What makes a better minibinder for a PhiE125 gp8 family phage protein

The target is a PhiE125 gp8 family phage protein from Hyphomicrobiales, or possibly one domain of it.

Target sequence: MTLFRMLDPAVEPVTLSEVKAHLRIDHTQEDGLIEGLIRAARQEVERATGQALIDQAWRLVLDDWPPQDTVFLRRTPVKAVLAVTLFDADGAGSVIDPATYLLDSVSLPARLHFSRRPLEPGQALNGIEIDFSAGYGEAGTDVPDLLRRAILMLTGHWYEFRAQYGVADQPVSLPQGFQRLIDAFRMPRL

Starting design, a 64-residue minibinder: MKKLSAEEFMKILEKNPEYKPKSPLDAYIIARKLGYLLLPDWSAKSKDGKPKLVIEDGKLRLAQ

Here is the predicted structure of the unmutated complex.
Amino acid sequence: MTLFRMLDPAVEPVTLSEVKAHLRIDHTQEDGLIEGLIRAARQEVERATGQALIDQAWRLVLDDWPPQDTVFLRRTPVKAVLAVTLFDADGAGSVIDPATYLLDSVSLPARLHFSRRPLEPGQALNGIEIDFSAGYGEAGTDVPDLLRRAILMLTGHWYEFRAQYGVADQPVSLPQGFQRLIDAFRMPRL
Amino acid sequence: MKKLSAEEFMKILEKNPEYKPKSPLDAYIIARKLGYLLLPDWSAKSKDGKPKLVIEDGKLRLAQ
């Protein structure tokens, strides 16, 4: 079972201007550095919560169908299942009819249920691919305020300590209180 | 069917200008609705860490 991003978000949940205002920065000499920190902070929040903040595409790869004809999608919030592909013994793929499955995007994790058991893959490994979209929307204003605050907090933390760790050695520590800030958005235990 | 690269799908979009994707995600969704299988190269990044795939004048392009 492998889950990976197929398409990155088009924008970040917080802007460079918002971060600079938060940190009271009034120059442009570190704009590239700060933009990199915003991307890293967003990635850490997404990793820690199982969230996809700005709309993006993901792929779940399976060897076998689960026993109860229900697949869990562990990036939230899921917006749509884009395609389900089954691979035959020759490695040729075919798209499964979307009428044969239903998405429950309200539950955590989201559930993809097949009303009729799909055919088994002919390809022994990675014979099932599920592409889905996830995110709160296309703009930073669509992202919950607490998650935007978490990104600001983490970006500011890494910015303030940049001299101690150097540019190449990004800090791995998280600021105290960060976990509490994001706790409400954590994916339920596997 | 074989999986297409993002560049291969760009060529399909050029031949079919009526699709007019609004974003790289919209282009991805169009490709999947048309039944194309896609390689995972859509997540490619430029050296500054920004996504390589952009929409320019309703067309999917590689950013410099």

The binder's second helix lies across target strands, with its Pro24, Leu25, Tyr28 and Ile29 covering a largely nonpolar patch around target Met6, Leu7, Ala57 and Leu82. The following loop runs past target Arg59 and Met6 toward target Arg39.

All structures here are computed rather than measured, and each effect comes from comparing modelled interfaces. Each step alters the template, meaning the best design so far. Residues belong to the binder unless marked as the target's.

Step 1. Asp48, in the loop, forms a backbone hydrogen bond to target Arg39. What does D48N do? Prediction: It is computed to be strongly unfavorable. Asn48 has no stable partner, and the salt bridges from Lys45 and Lys50 to target Asp8 and Glu35 disappear. Removing the negative charge may unsettle this loop in the starting design.

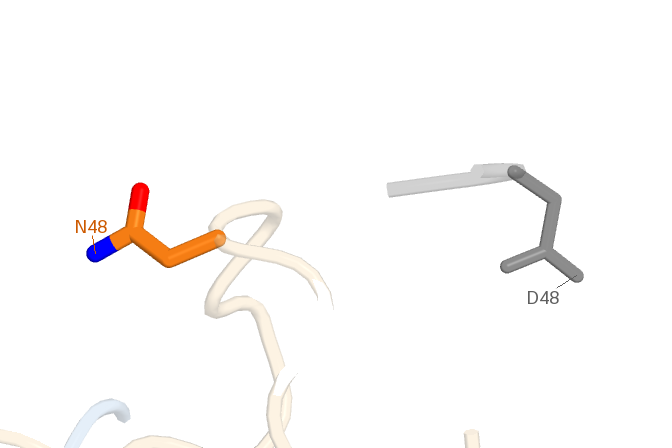
D48N, with the old binder overlaid on the new pose; close-ups show old side chains gray, new ones orange and target residues blue, though none is near enough here. Only one of the repeated predictions is pictured each time, with dashes for its possible hydrogen bonds; the text follows the consensus of the predictions, so the two can differ.

Step 2. Arg32 forms a salt bridge with target Asp131 and touches target Leu82, Ala83 and Thr85. Leu37 rests on target Thr85 and Gly93, and Gly49 grazes target Arg39. How do R32G, L37M and G49A fare together? Prediction: The set is predicted to be strongly deleterious, leaving no reliable binding pose. Glycine removes a contacting side chain and tends to weaken helices, but the three effects cannot be separated.

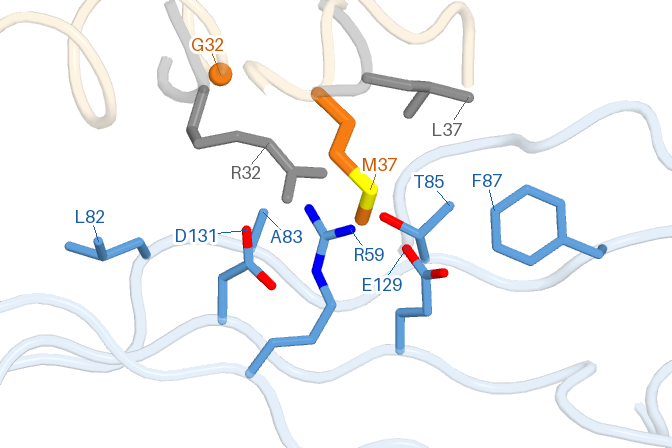
L37M and R32G overlaid on the earlier pose, near target Leu82, Thr85 and Asp131.

Step 3. Pro24 and Leu25 touch target Leu7. Tyr28 lies against target Met6, Ala57 and Leu82 and hydrogen-bonds to target Asp131. What follows from P24V, L25V and Y28R? Prediction: The computed effect is very unfavorable, and the binder's placement becomes uncertain. Arginine could in principle pair with target Asp131, but probably suits the surrounding nonpolar patch poorly. The valines may also contribute.

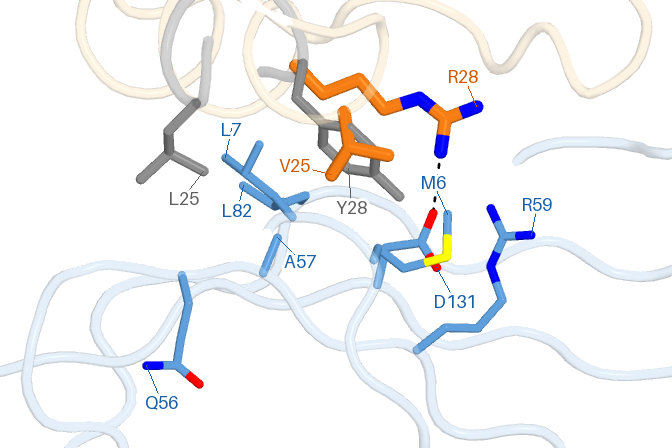
Y28R and L25V near target Met6, Leu7, Leu82 and Asp131.

Step 4. Leu38 makes a backbone hydrogen bond to target Arg59, while Tyr28 covers the nonpolar patch and Gly49 skims target Arg39. What about Y28M, L38V and G49E? Prediction: These are predicted to be highly deleterious, and no dependable complex emerges. Flexible methionine may be a poor substitute for a flat ring, though the loop substitutions could share responsibility.

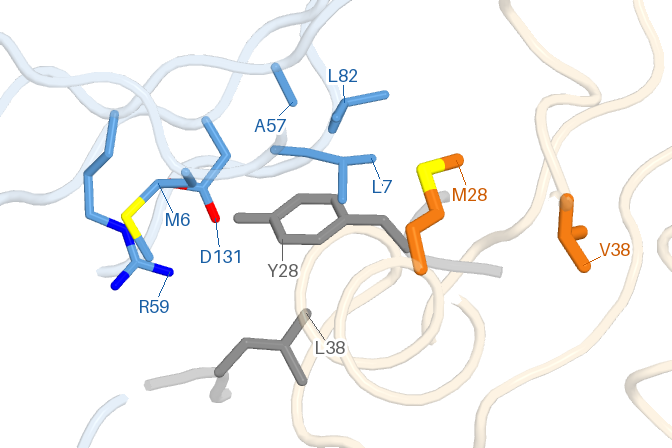
Y28M and L38V near target Met6, Arg59 and Leu82.

Step 5. On the helix, Leu25 touches target Leu7 and Asp55, Ile29 touches target Leu82, and Arg32 pairs with target Asp131. How does the interface respond to L25F, I29V and R32F? Prediction: The trio is computed to be strongly unfavorable, with no trustworthy pose. Two added rings may crowd the helix face.

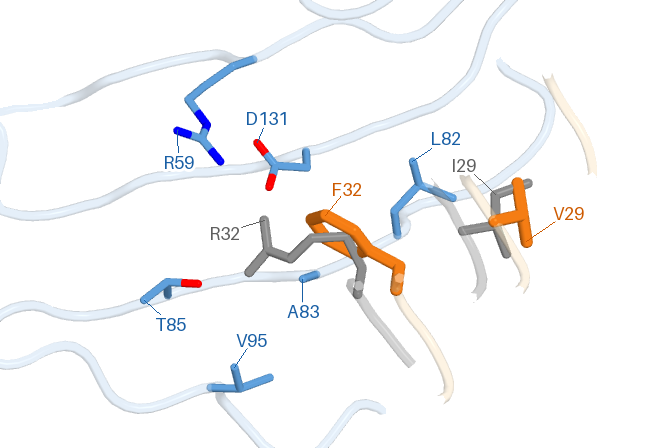
R32F and I29V near target Leu82, Ala83 and Asp131.

Step 6. Leu37 sits on target Thr85 and Gly93, while Leu38 and Asp48 make backbone hydrogen bonds to target Arg59 and Arg39, respectively. What do L37R, L38V and D48N do? Prediction: The combination is predicted to be beneficial and becomes the template. Arg37 lies against target Phe87 and forms a salt bridge with target Glu129, taking over from Lys3, despite the nearby positive charge of target Arg59. Val38 adds contact with target Met6, both backbone bonds persist, and Met1 settles onto target Thr85, Gly93 and Ser94. Since D48N alone was unfavorable, the gain plausibly involves position 37, 38 or both.

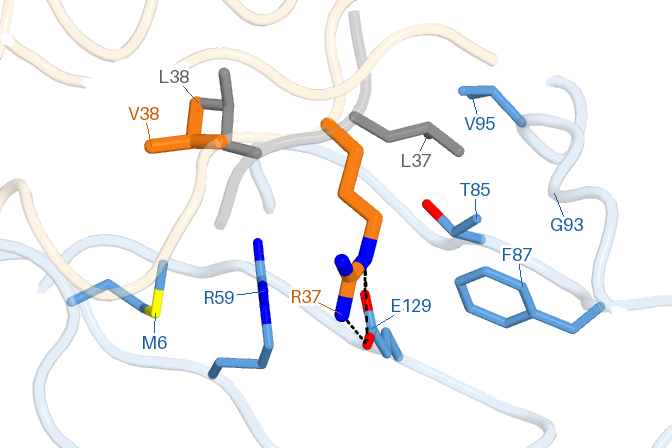
L37R and L38V near target Met6, Arg59, Phe87 and Glu129.

Step 7. Arg37 pairs with target Glu129, Leu39 brushes target Met6, and Ser43 touches that methionine and bonds to it backbone to backbone. What is the effect of R37K, L39Y and S43I? Prediction: It is computed to be sharply unfavorable, and the pose becomes unreliable. Lysine keeps the charge but lacks arginine's flat tip, and the two bulkier residues may disturb the backbone pairing.

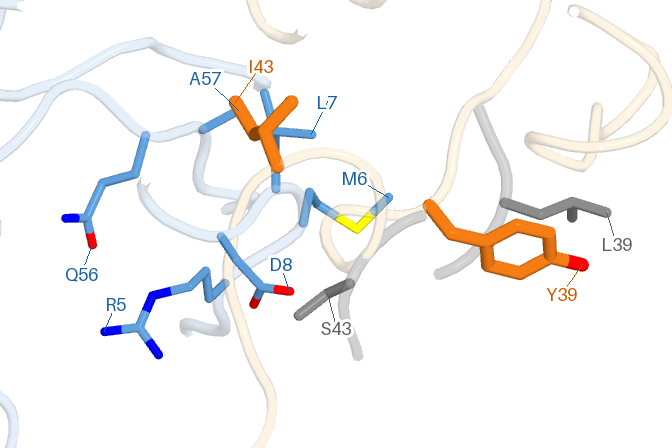
S43I and L39Y overlaid on the earlier pose, near target Met6, Leu7 and Asp8.

Step 8. Pro24 touches target Leu7 and Ala10, Tyr28 hydrogen-bonds to target Asp131 from the nonpolar patch, and Ile29 meets target Leu82. How do P24A, Y28F and I29V compare? Prediction: They are predicted to be neutral, so the template stays. Phe28 loses the hydrogen bond but keeps most ring contacts, Ala24 still reaches target Leu7, and Val29 only skims target Leu82. The ring appears to matter more than its hydroxyl.

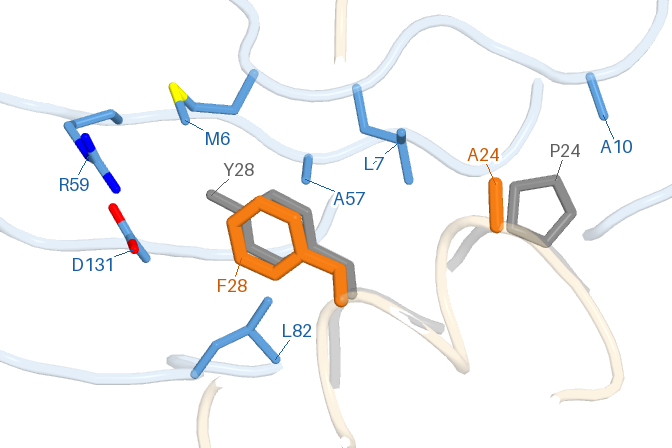
Y28F and P24A near target Met6, Leu7, Ala10 and Asp131.

Step 9. Lys52, in the loop, has no lasting contact with the target. What does K52Y do? Prediction: This substitution is predicted to be strongly deleterious. Tyr52 finds no partner either, while Ser43 loses its backbone bond to target Met6, Ser23 its bond to target Glu138, and Pro24 its contact with target Ala10. Local contacts do not explain this; the loop may change shape.

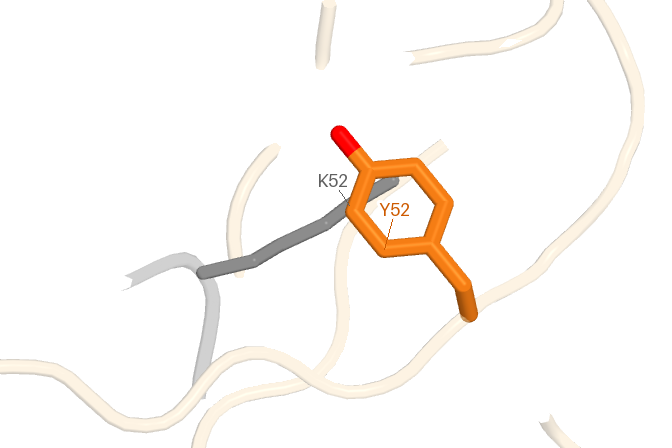
K52Y, with the old binder overlaid on the new pose and no target residue close enough to draw.

Step 10. Arg37 engages target Phe87 and Glu129, Ser46 has no regular partner, and Pro51 rests on target Ala10. What happens with R37Q, S46A and P51N? Prediction: The result is computed to be very unfavorable. Gln37 keeps the contact with target Phe87 but loses the salt bridge, Asn51 touches target Asp8 instead, and Leu25 leaves target Leu7. The missing charge and a less rigid loop may both contribute.

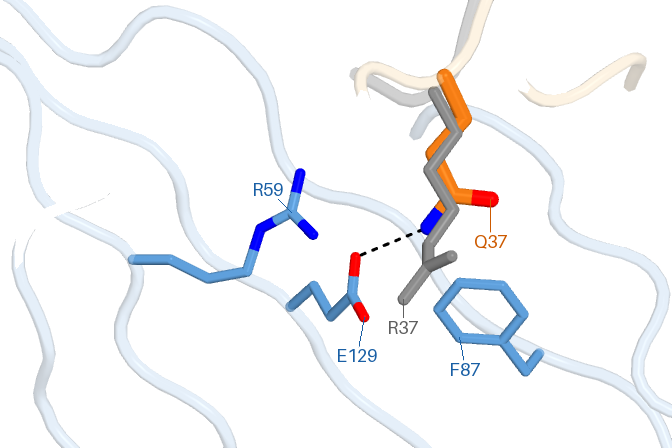
R37Q near target Arg59, Phe87 and Glu129.

Step 11. Leu25 contacts target Leu7, Asp55 and Ser133, Arg37 pairs with target Glu129, and Pro51 meets target Ala10. How do L25Q, R37D and P51I fare? Prediction: They are predicted to be severely deleterious, with no credible placement of the binder. Aspartate would be expected to repel target Glu129, and glutamine makes the helix face more polar, but neither is tested alone.

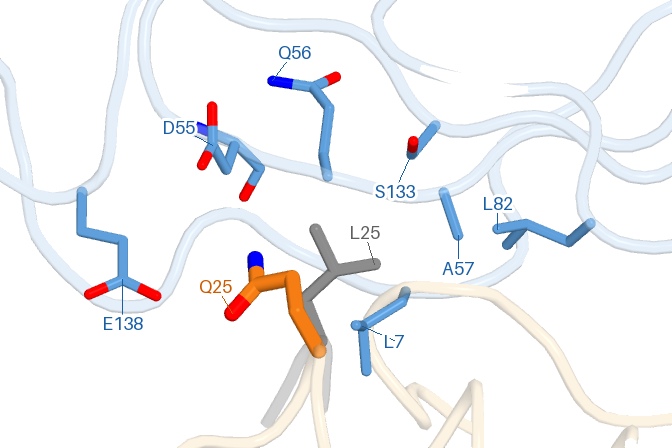
L25Q overlaid on the earlier pose, near target Leu7, Asp55 and Ser133.

Step 12. Arg37 lies against target Phe87 and forms a salt bridge with target Glu129. What does R37H do by itself? Prediction: It is computed to be strongly unfavorable. His37 still touches target Phe87 and hydrogen-bonds to target Glu129, but the salt bridge is gone and Met1 leaves target Thr85. Shorter and mostly uncharged, histidine apparently cannot replace arginine's reach and charge.

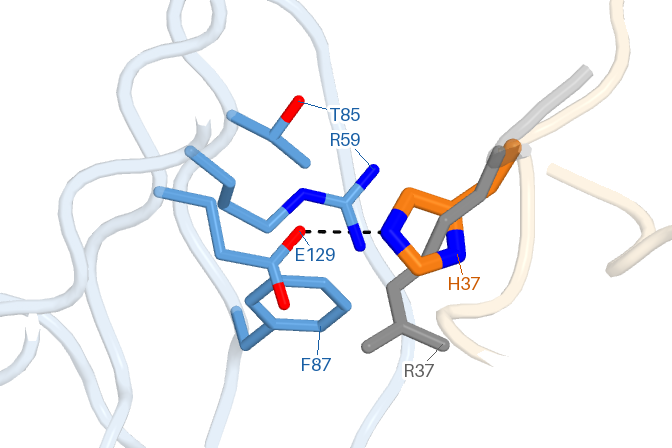
R37H near target Arg59, Phe87 and Glu129.

Step 13. Tyr28 spans target Met6, Leu7, Ala57 and Leu82 and hydrogen-bonds to target Asp131. What is the outcome of Y28K? Prediction: The substitution is predicted to be highly deleterious, enough by itself to leave the pose undetermined. A slender, charged chain probably cannot cover this patch as a ring does, even with an acidic residue nearby.

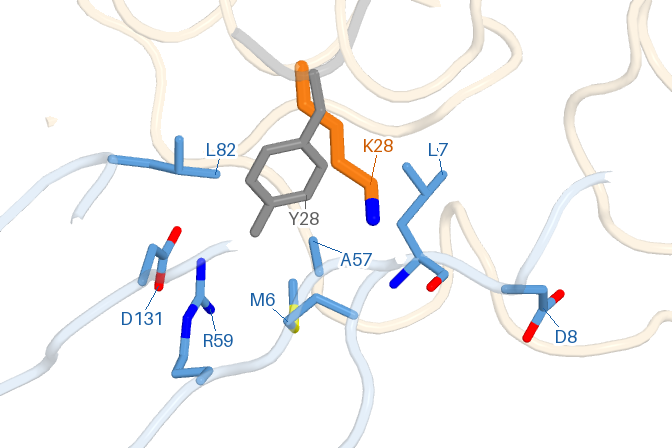
Y28K overlaid on the earlier pose, near target Met6, Ala57, Leu82 and Asp131.

Step 14. Arg32 pairs with target Asp131, Ser43 bonds to the backbone of target Met6, and the Gly49 backbone bonds to target Arg39. What do R32W, S43V and G49W do? Prediction: Together they are computed to be very unfavorable, and no convincing complex forms. Large rings and a branched side chain may crowd the helix and loop, though no single cause stands out.

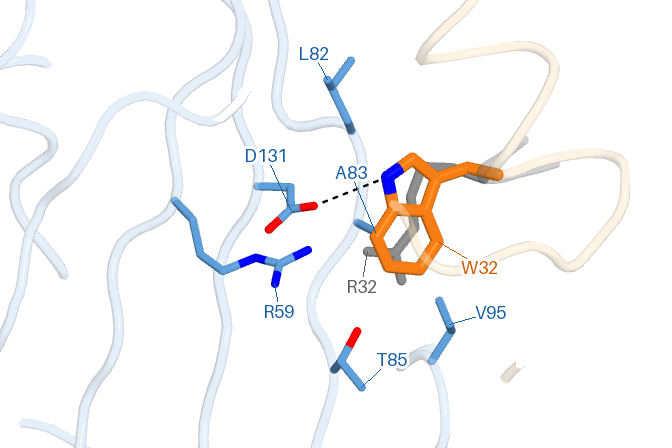
R32W near target Leu82, Ala83, Thr85 and Asp131.

Step 15. Pro24 touches target Leu7 and Ala10, Arg37 pairs with target Glu129, and Pro40 rests on target Met6. What about P24S, R37M and P40N? Prediction: A large deleterious effect is predicted. Ser24 bonds to the backbone of target Leu7 and Asp8, and Asn40 to target Arg59, but Met37 forms no salt bridge and Met1 loses its three target partners. The new hydrogen bonds apparently cannot offset these losses and the removal of two rigid prolines.

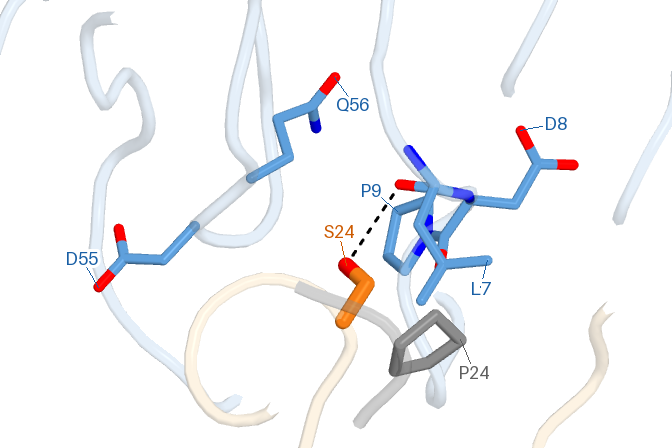
P24S, with the old binder overlaid on the new pose, near target Leu7, Asp8 and Pro9.

Step 16. Arg32 forms a salt bridge with target Asp131, hydrogen-bonds to target Thr85, touches target Ala83 and sits close to target Arg59. What does R32L do? Prediction: It is predicted to be beneficial, and this design becomes the template. Leu32 nestles against target Leu82 and Ala83. Elsewhere, Pro40 gains target Phe4, Lys50 touches target Arg39, and the Gly49 backbone bond moves from target Arg39 to Arg42. Nonpolar contact and relief of repulsion from target Arg59 probably outweigh the lost polar bonds.

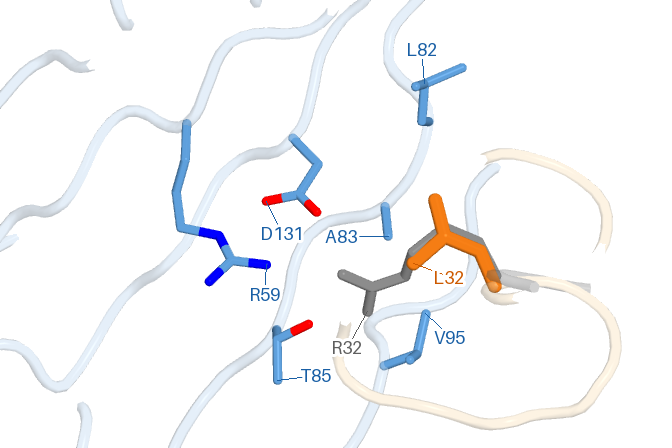
R32L near target Arg59, Leu82, Ala83 and Asp131.

Step 17. Pro40 lies on target Phe4 and Met6, Trp42 lightly touches target Met6, Leu7 and Asp8, and Val54 grazes target Ala10. How do P40T, W42V and V54R fare? Prediction: The set is computed to be strongly unfavorable. None of the new residues holds a stable target contact, and Ser43 loses its hold on target Met6. The original residues may help shape the loop for that pairing.

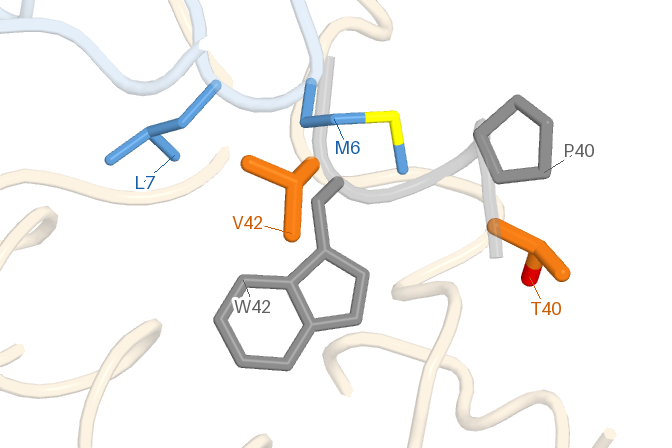
P40T and W42V, with the old binder overlaid on the new pose, near target Met6 and Leu7.

Step 18. Tyr28 hydrogen-bonds to target Asp131, Pro40 covers target Phe4 and Met6, and Lys52 brushes target Asp8. What follows from Y28F, P40S and K52R? Prediction: The combination is predicted to be deleterious. Phe28 keeps the nonpolar patch but loses target Asp131, Ser40 loses target Phe4, and Arg52 has no steady partner. Lys45 and Lys50 regain their salt bridges, apparently without compensating. Y28F was tolerated in step 8, so the loop substitutions may be responsible, although the template has since changed.

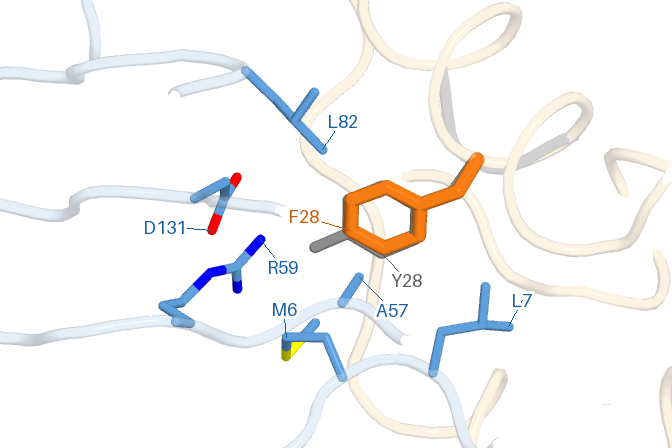
Y28F near target Met6, Leu7, Leu82 and Asp131.

The best design is that of step 16, carrying R32L, L37R, L38V and D48N. It is predicted to be far better than the start, with a confidently modelled interface.

Final sequence: MKKLSAEEFMKILEKNPEYKPKSPLDAYIIALKLGYRVLPDWSAKSKNGKPKLVIEDGKLRLAQ

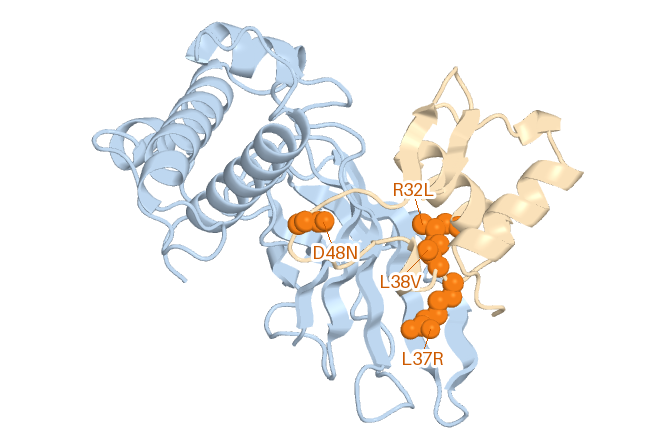
The final complex, target pale blue and binder pale orange, with side chains that differ from the start as orange spheres.

For this target, the predictions favor an aromatic ring at binder position 28, over target Met6, Leu7, Ala57 and Leu82, flanked by nonpolar residues at 24, 25 and 29. At 32 they favor leucine against target Leu82 and Ala83, over an arginine close to target Arg59. At 37 they favor arginine, reaching across target Phe87 to Glu129. In the loop, they favor keeping Val38, Pro40 and Ser43 along target Met6, with backbone bonds from positions 48 and 49 to target Arg39 and Arg42.

The predictions disfavor lysine at 28, histidine at 37 and tyrosine at 52, each tested alone. Designs with glycine or large rings at 32, other replacements for Arg37, branched residues at 43, or no proline at 40 or 51 also fare worse, although those substitutions always came with others.